# Reading a nanobody interface on a YkoF domain protein

The surface this nanobody covers is mostly helical, with a loop at one edge, and mixes charged side chains with a few nonpolar ones. It belongs to a thiamin/hydroxymethyl pyrimidine-binding YkoF putative domain-containing protein from unclassified Betaproteobacteria. All structures and binding effects here are computed, not measured.

Target sequence: MSTISVQVSLYPLRQPHVGPTISRMLEVFRARGLEVRPGTMSTVITGDADSVLDGLKNSFKSAAALGDVVMVATISNCCPGVGAGPGGAQDVRS

Starting nanobody: EVQLQESGGGLVQAGGSLRLSCAASGRTSSISGMGWFRQAPGKEREFVAEIFGSSGSTYYADSVKGRFTISRDNAKNTVYLQMNSLKPEDTAVYYCAALRLSGDYTEYWGQGTQVTVSS

A model of the two together, with the target as the first chain:
């Protein structure tokens, strides 16, 4: 059983309406009980690895139904989301 | 299983109005959002409007913004599309769709209702 953190950005390509795409993504994660921290450039998702990865799969499918999209995800099992600011270094270590 | 039934389509003169309805039945508790798409002959199906989430957030295609209004009646599991100031380019088959986002992504579709706008 492992907890992971994922930083995800979703880029709808040539879609006339980006709002439904992003809102659908957030709902996919929230419907799974995952911790969701929306940011300016990306969203950080934290939770059980199987649930997070299942959420990424279904978030992509939901977004792709509206048109072409690019999803960029950074997946880590070491430091869930916290300390992603300028200092970064404190999110590892004993 | 979710089943969707559209109604309200028909023939209308340009500048007129129509109201489409879409009633959902079956396992409706799994539905995360409902909306409308349309397809004119020889064109790909395009997004029209969606009402989404428990908050009822609404989204519209730019081509219909200000003219069309989506709403819902949660007690009846029904969404409506009020179409005002209709134009000949709005002529299409209008499809209701419902989305499940809480499990595997699933789309449910109605059979469509024809809207024809004459000049």
């Amino acid at each position: 059983m492992s907890t992971i953190s994922v930083q995800v950005s979703l880029y709808p390509l040539r879609q006339p309406h980006v709002g439904p795409t992003i809102s659908r993504m957030l709902e996919v994660f929230r419907a799974r009980g995952l911790e969701v921290r929306p940011g300016t450039m990306s969203t950080v998702i934290t939770g059980d690895a199987d649930s997070v990865l299942d959420g990424l799969k279904n978030s992509f499918k939901s977004a792709a139904a509206l048109g072409d999209v690019v999803m960029v995800a950074t997946i880590s099992n070491c430091c869930p989301g916290v300390g992603a600011g300028p200092g970064g270094a404190q999110d590892v270590r004993s | 299983e979710v089943q969707l039934q559209e109604s309200g389509g028909g023939l209308v003169q340009a500048g007129g109005s129509l109201r489409l309805s879409c009633a959902a039945s079956g396992r409706t508790s799994s539905i995360s959002g409902m909306g409308w798409f349309r397809q004119a002959p020889g064109k790909e199906r395009e997004f029209v409007a969606e009402i989404f989430g428990s908050s009822g957030s609404t989204y519209y295609a730019d081509s219909v913004k200000g003219r069309f209004t989506i709403s819902r009646d949660n007690a009846k599991n029904t969404v409506y599309l009020q179409m005002n100031s209709l134009k000949p380019e709005d002529t299409a088959v209008y499809y209701c769709a419902a989305l499940r986002l809480s499990g595997d992504y699933t789309e449910y579709w109605g059979q469509g209702t024809q809207v024809t706008v004459s000049s």

Numbering runs sequentially along each chain, not by an antibody scheme. Every substitution is in the binder, and each step is compared with the parent sequence, the best design so far.

## 1. Tyr59His

Tyr59, in the binder's CDR2 loop, rests against target Gly19 and Pro20 and hydrogen-bonds to Ser23. What happens with histidine here?

Predicted affinity decreases. His59 keeps all three partners, so the contacts alone do not explain the loss.

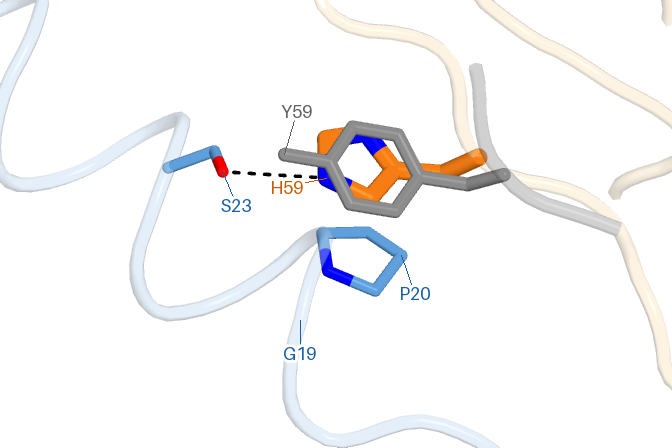
Tyr59His, with the old side chain gray, the new one orange and target Gly19, Pro20 and Ser23 blue. Dashes in these pictures mark polar contacts in a single prediction; the description keeps to bonds found in a majority of the models.

## 2. Ser32Asp and Tyr59His

Ser32, in CDR1, has no consistent contact with the target. What if it becomes aspartate alongside the same Tyr59His?

The pair is predicted to bind worse. Asp32 finds no lasting partner, and His59 touches target Pro20 and Ser23 but leaves Gly19. Binder Phe52 also loses target Ser23, and binder Leu101 loses target Arg24, suggesting a looser fit.

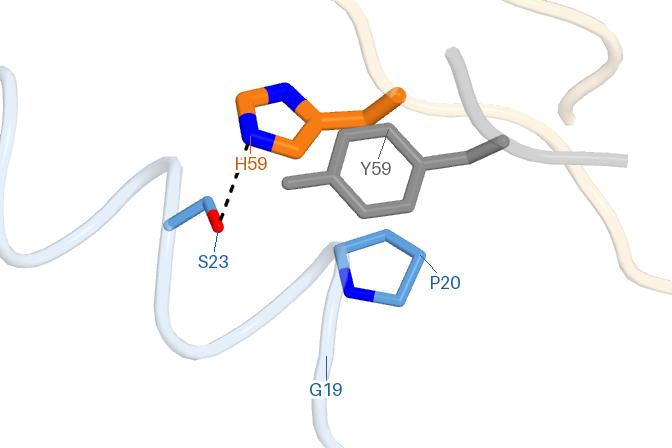
Tyr59His beside target Gly19, Pro20 and Ser23.

## 3. Gly103Gln

Gly103, in CDR3, makes a backbone hydrogen bond with target Arg32. How does glutamine fare in its place?

The calculation disfavors it and cannot place the binder reliably. Glycine allows backbone shapes that other residues resist, and this loop may need one.

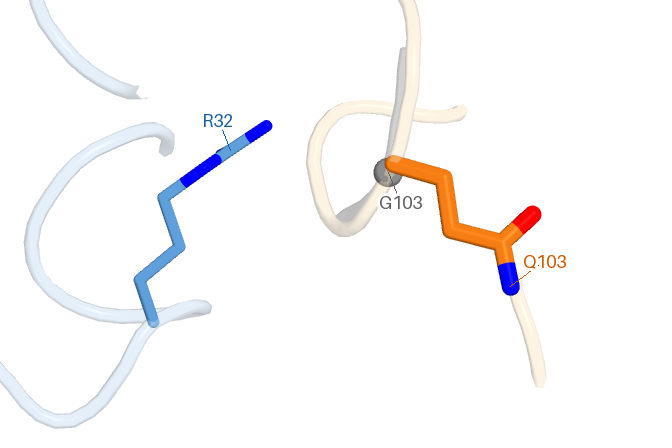
Gly103Gln near target Arg32.

## 4. Leu101Met and Gly103Asp

Leu101, in CDR3, lies against target Arg24, Glu27 and Val28 and, like Gly103, makes a backbone hydrogen bond with Arg32. What do methionine at 101 and aspartate at 103 do together?

Predicted affinity decreases sharply, and the binding geometry becomes uncertain. The loop's approach to target Arg32 may be disturbed, but neither substitution can be blamed alone.

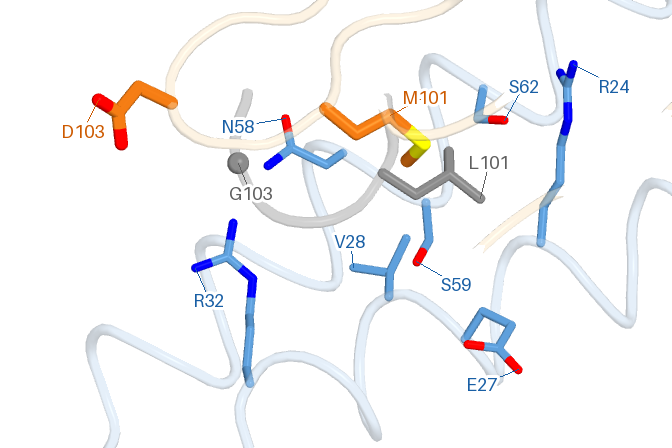
Leu101Met and Gly103Asp among target residues including Arg24, Glu27, Val28 and Arg32.

## 5. Ser32Asp and Leu99Ile

Leu99, in CDR3, leans on target Arg24, while binder Ser32 has no regular partner. What follows when they become isoleucine and aspartate, respectively?

This combination is predicted to strengthen binding and becomes the parent sequence. Ile99 still meets target Arg24, and Asp32 sits near the similarly negative target Glu27. Binder Phe47 and Tyr59 gain contacts with target Pro16 and His17, respectively. Isoleucine branches closer to the backbone and may adjust how the binder sits, though this step cannot separate the two substitutions.

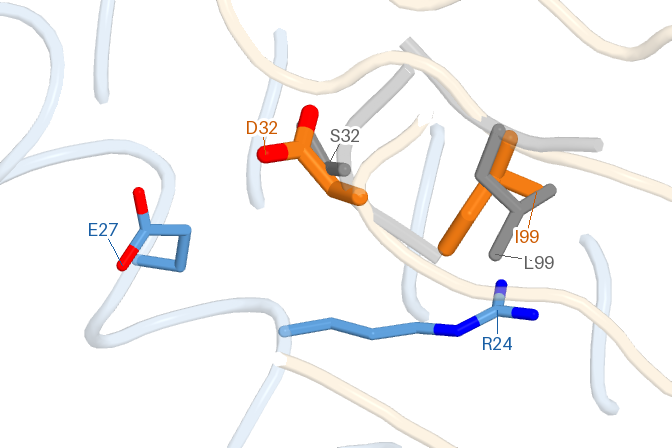
Leu99Ile and Ser32Asp with target Arg24 and Glu27.

## 6. Tyr59His

Tyr59 now touches target His17 as well as Gly19, Pro20 and Ser23. How does histidine do in this setting?

It is predicted to be deleterious. His59 retains only Gly19 and Pro20, and binder Phe47 loses target Pro16. Since histidine is also disfavored when the Ser23 hydrogen bond survives, tyrosine's larger ring may be what matters.

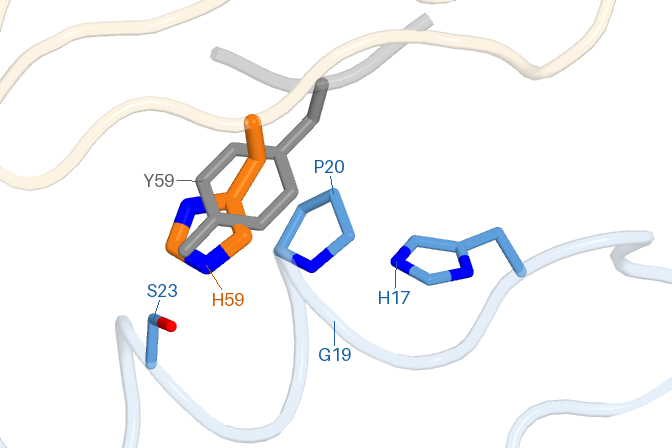
Tyr59His beside target His17, Gly19, Pro20 and Ser23.

## 7. Ile99Leu

Ile99 contacts target Arg24. What if leucine returns while binder Asp32 stays?

Predicted affinity decreases, which isolates a contribution from isoleucine. Leu99 still touches Arg24, while binder Tyr59 gains packing against target Ser23 and binder Phe47 loses target Pro16. The two side chains are isomers, so shape is the likely distinction.

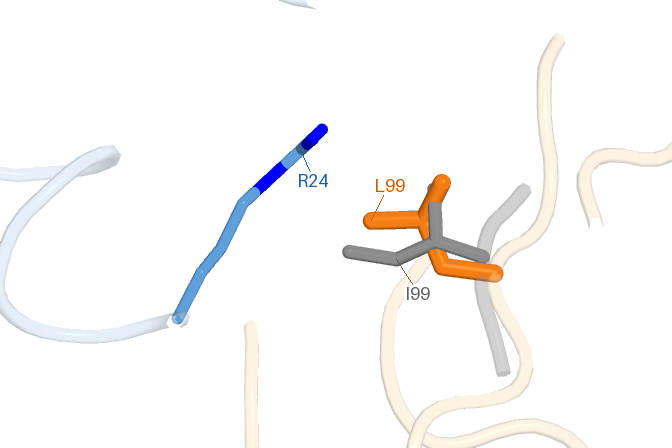
Ile99Leu against target Arg24.

## 8. Asp104Lys and Tyr105Asp

In CDR3, Asp104 lies near target Asp54, another negative charge. Binder Tyr105 hydrogen-bonds to target Arg24, makes a backbone hydrogen bond with Asn58 and covers Asn58, Lys61, Ser62 and Ala65. What comes of lysine at 104 and aspartate at 105?

The variant is predicted to bind far worse, with no dependable arrangement of the complex. Losing a ring with so many partners is a plausible cause, but the charge reversal may matter too.

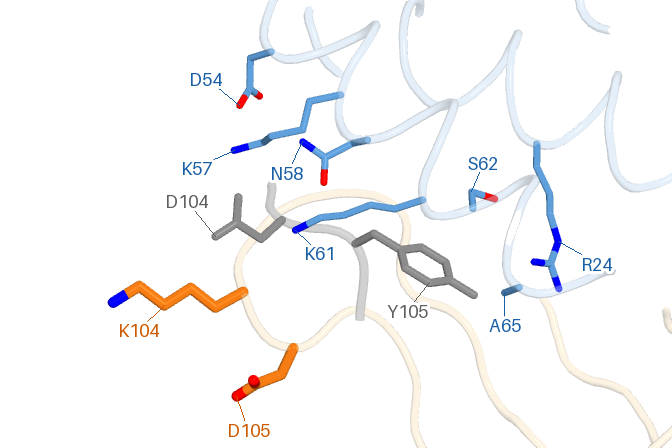
Asp104Lys and Tyr105Asp, overlaid on the parent's pose, with target residues including Arg24, Asp54, Asn58 and Lys61.

## 9. Asp104Tyr

What if Asp104 alone changes, to tyrosine, removing the negative charge beside target Asp54?

The calculation strongly disfavors this, and the binder's position is unresolved. Aspartate seems to supply something that outweighs the apparent repulsion.

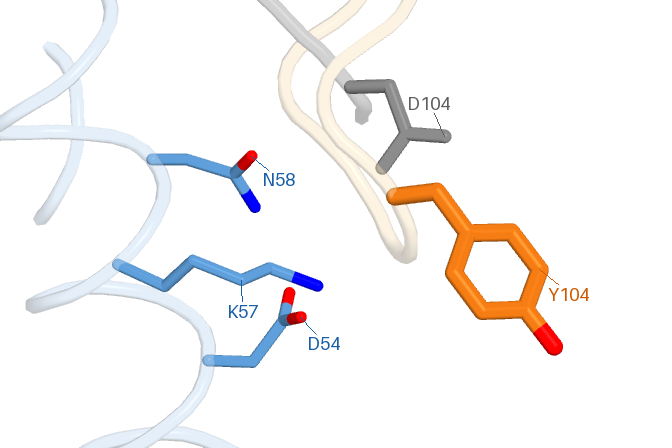
Asp104Tyr near target Asp54, Lys57 and Asn58.

## 10. Asp32Ser and Arg100Val

Asp32 sits near target Glu27, while Arg100 in CDR3 has no persistent target partner. How do serine and valine fare in their respective places?

Together they are predicted to weaken binding. Ser32 only grazes Glu27, and Val100 remains unengaged. Binder Phe47, Tyr59 and Tyr105 lose packing against target Pro16, His17 and Asn58, respectively. The effect may be indirect and could come from either substitution.

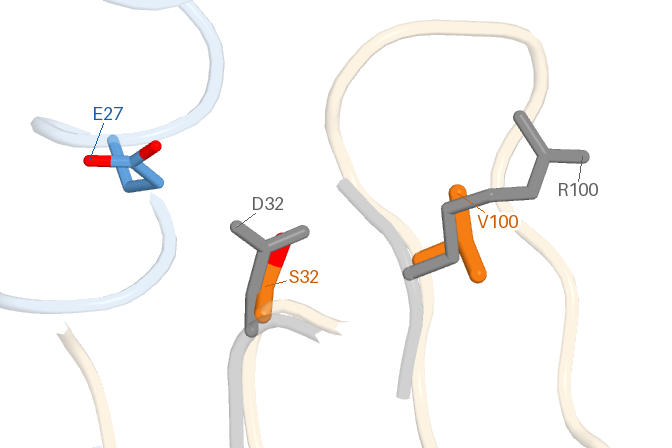
Asp32Ser and Arg100Val with target Glu27.

## 11. Asp32Tyr

What happens when Asp32, facing the like charge of target Glu27, becomes tyrosine?

Predicted affinity decreases greatly. Tyr32 lies against Glu27 and hydrogen-bonds to it, but binder Leu101 loses that same residue, and binder Phe47 and Tyr59 lose target Pro16 and His17. The bulky ring may gain its local contact at the expense of the wider fit.

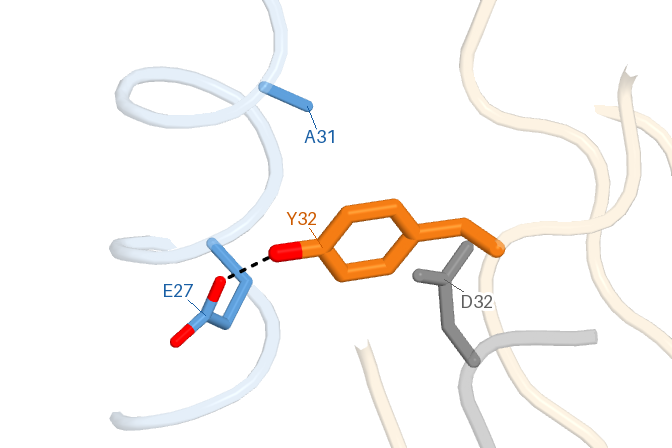
Asp32Tyr beside target Glu27 and Ala31.

## 12. Asp104Gly

Glycine would remove the charge of Asp104 near target Asp54 without adding bulk. What is the result?

The substitution is predicted to be strongly deleterious, and no trustworthy pose emerges. With both large and small replacements disfavored, aspartate itself probably matters, perhaps for loop shape or for attraction to nearby target Lys57.

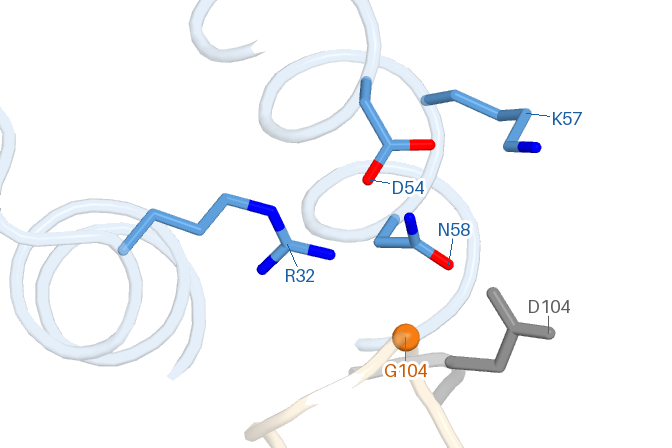
Asp104Gly with target Arg32, Asp54, Lys57 and Asn58.

## 13. Ile99Val

Ile99 rests on target Arg24. How does valine, similarly branched but one carbon smaller, compare?

It is predicted to bind worse. Val99 keeps Arg24, but binder Phe47 loses target Leu66 and binder Tyr59 loses target His17. Taken with step 7, this suggests that both size and branching count.

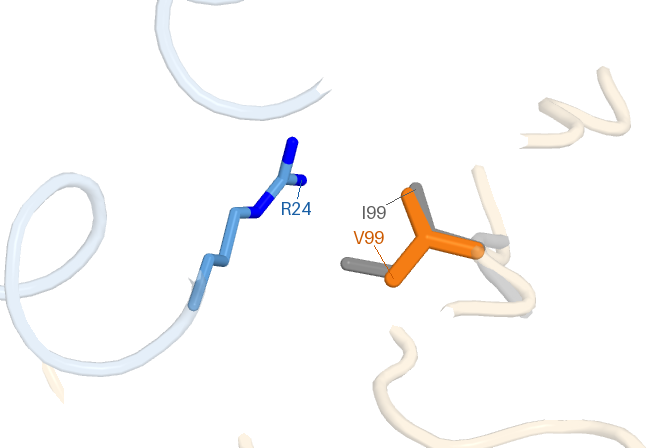
Ile99Val against target Arg24.

## 14. Phe52Leu

Phe52, in CDR2, lies across target Ser23, Arg24 and Glu27. What does exchanging it for leucine do?

Predicted affinity increases, and Leu52 joins the parent sequence. It keeps the same partners, while binder Tyr59 adds packing against target Ser23 and binder Asp32 is no longer close to target Glu27. A smaller nonpolar side chain may fit this helix more comfortably. Binder Phe47 loses target Pro16 and Leu66, so those contacts appear dispensable.

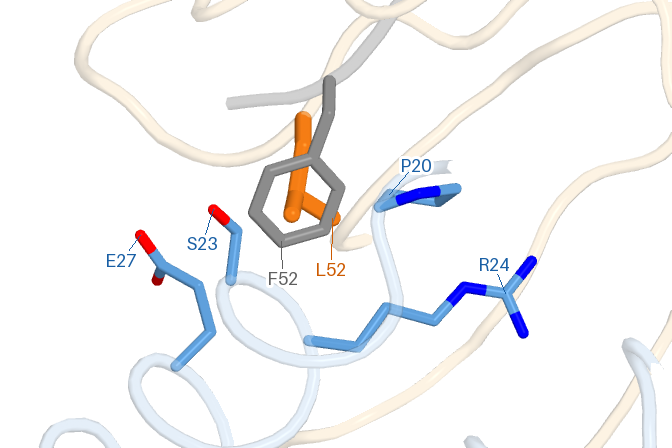
Phe52Leu with target Pro20, Ser23, Arg24 and Glu27.

## 15. Leu101Val and Asp104Glu

Leu101 now touches target Arg24 and Val28 and keeps its backbone bond with Arg32. Binder Asp104, still near target Asp54, forms a salt bridge with Lys57. What if the first shortens to valine and the second lengthens to glutamate?

The pair is predicted to weaken binding severely. Val101 keeps Val28 and Arg32 but trades Arg24 for Glu27, while Glu104 bridges to both target Lys57 and Lys61. Side-chain reach may matter more than an extra salt bridge, though the two effects cannot be separated.

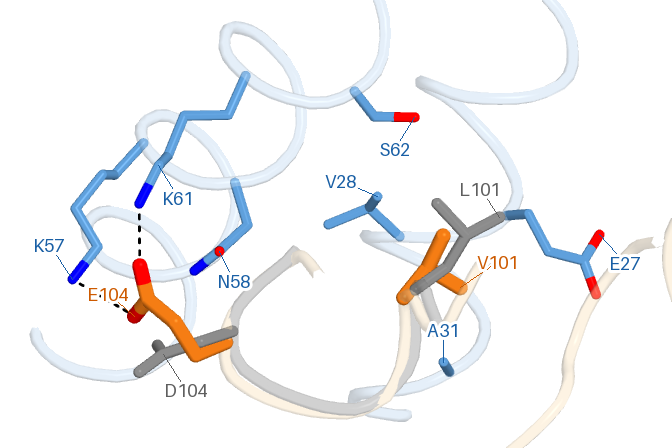
Leu101Val and Asp104Glu among target residues including Glu27, Val28, Lys57 and Lys61.

## 16. Gly103Ser and Tyr105Asn

Gly103 hydrogen-bonds with target Arg32, while binder Tyr105 bonds with target Arg24 and Asn58 and covers Lys61, Ser62 and Ala65. How do serine at 103 and asparagine at 105 fare?

They are heavily disfavored by the calculation, leaving the complex too uncertain to read contacts from. Lost backbone freedom, lost aromatic surface or both could be responsible.

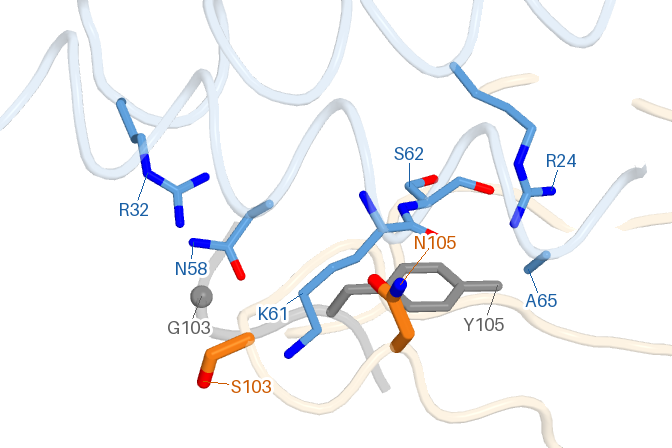
Gly103Ser and Tyr105Asn with target residues including Arg24, Arg32, Asn58 and Lys61.

## What this target wants from a binder

The best design comes from step 14. It carries Ser32Asp, Phe52Leu and Leu99Ile and is predicted to bind far better than the starting nanobody, with a confidently modelled interface.

Final sequence: EVQLQESGGGLVQAGGSLRLSCAASGRTSSIDGMGWFRQAPGKEREFVAEILGSSGSTYYADSVKGRFTISRDNAKNTVYLQMNSLKPEDTAVYYCAAIRLSGDYTEYWGQGTQVTVSS

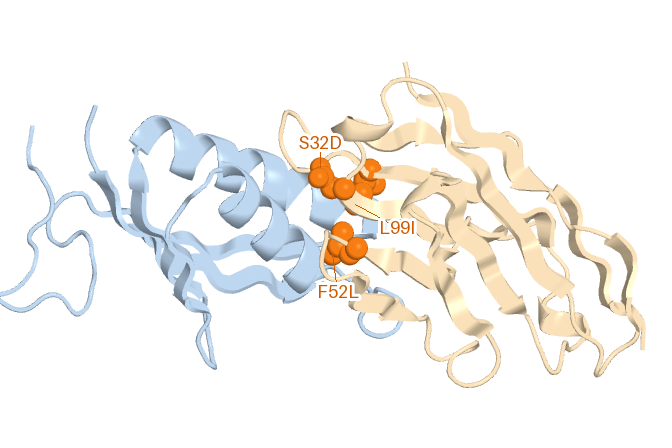
The whole final complex, with the target pale blue, the binder pale orange and the side chains changed from the start as orange spheres.

The predictions favor a binder that surrounds target Arg24, with nonpolar Leu52, Ile99 and Leu101 against it, a hydrogen bond from Tyr105 and a salt bridge from Glu50, which no step varies. Leucine is preferred to phenylalanine at binder position 52, isoleucine to leucine or valine at 99, and tyrosine to histidine at 59, over the target's loop.

In CDR3, they favor Gly103 beside target Arg32 and Asp104 beside target Lys57. Binder Leu101 and Tyr105 look worth keeping, although both change only in pairs. Binder Asp32 is carried along without a separately demonstrated benefit.

The calculations argue against a bulky ring at binder position 32, adding a side chain at 103 and replacing Asp104 merely because a like charge lies nearby. On this surface, a new hydrogen bond or salt bridge does not by itself ensure higher predicted affinity.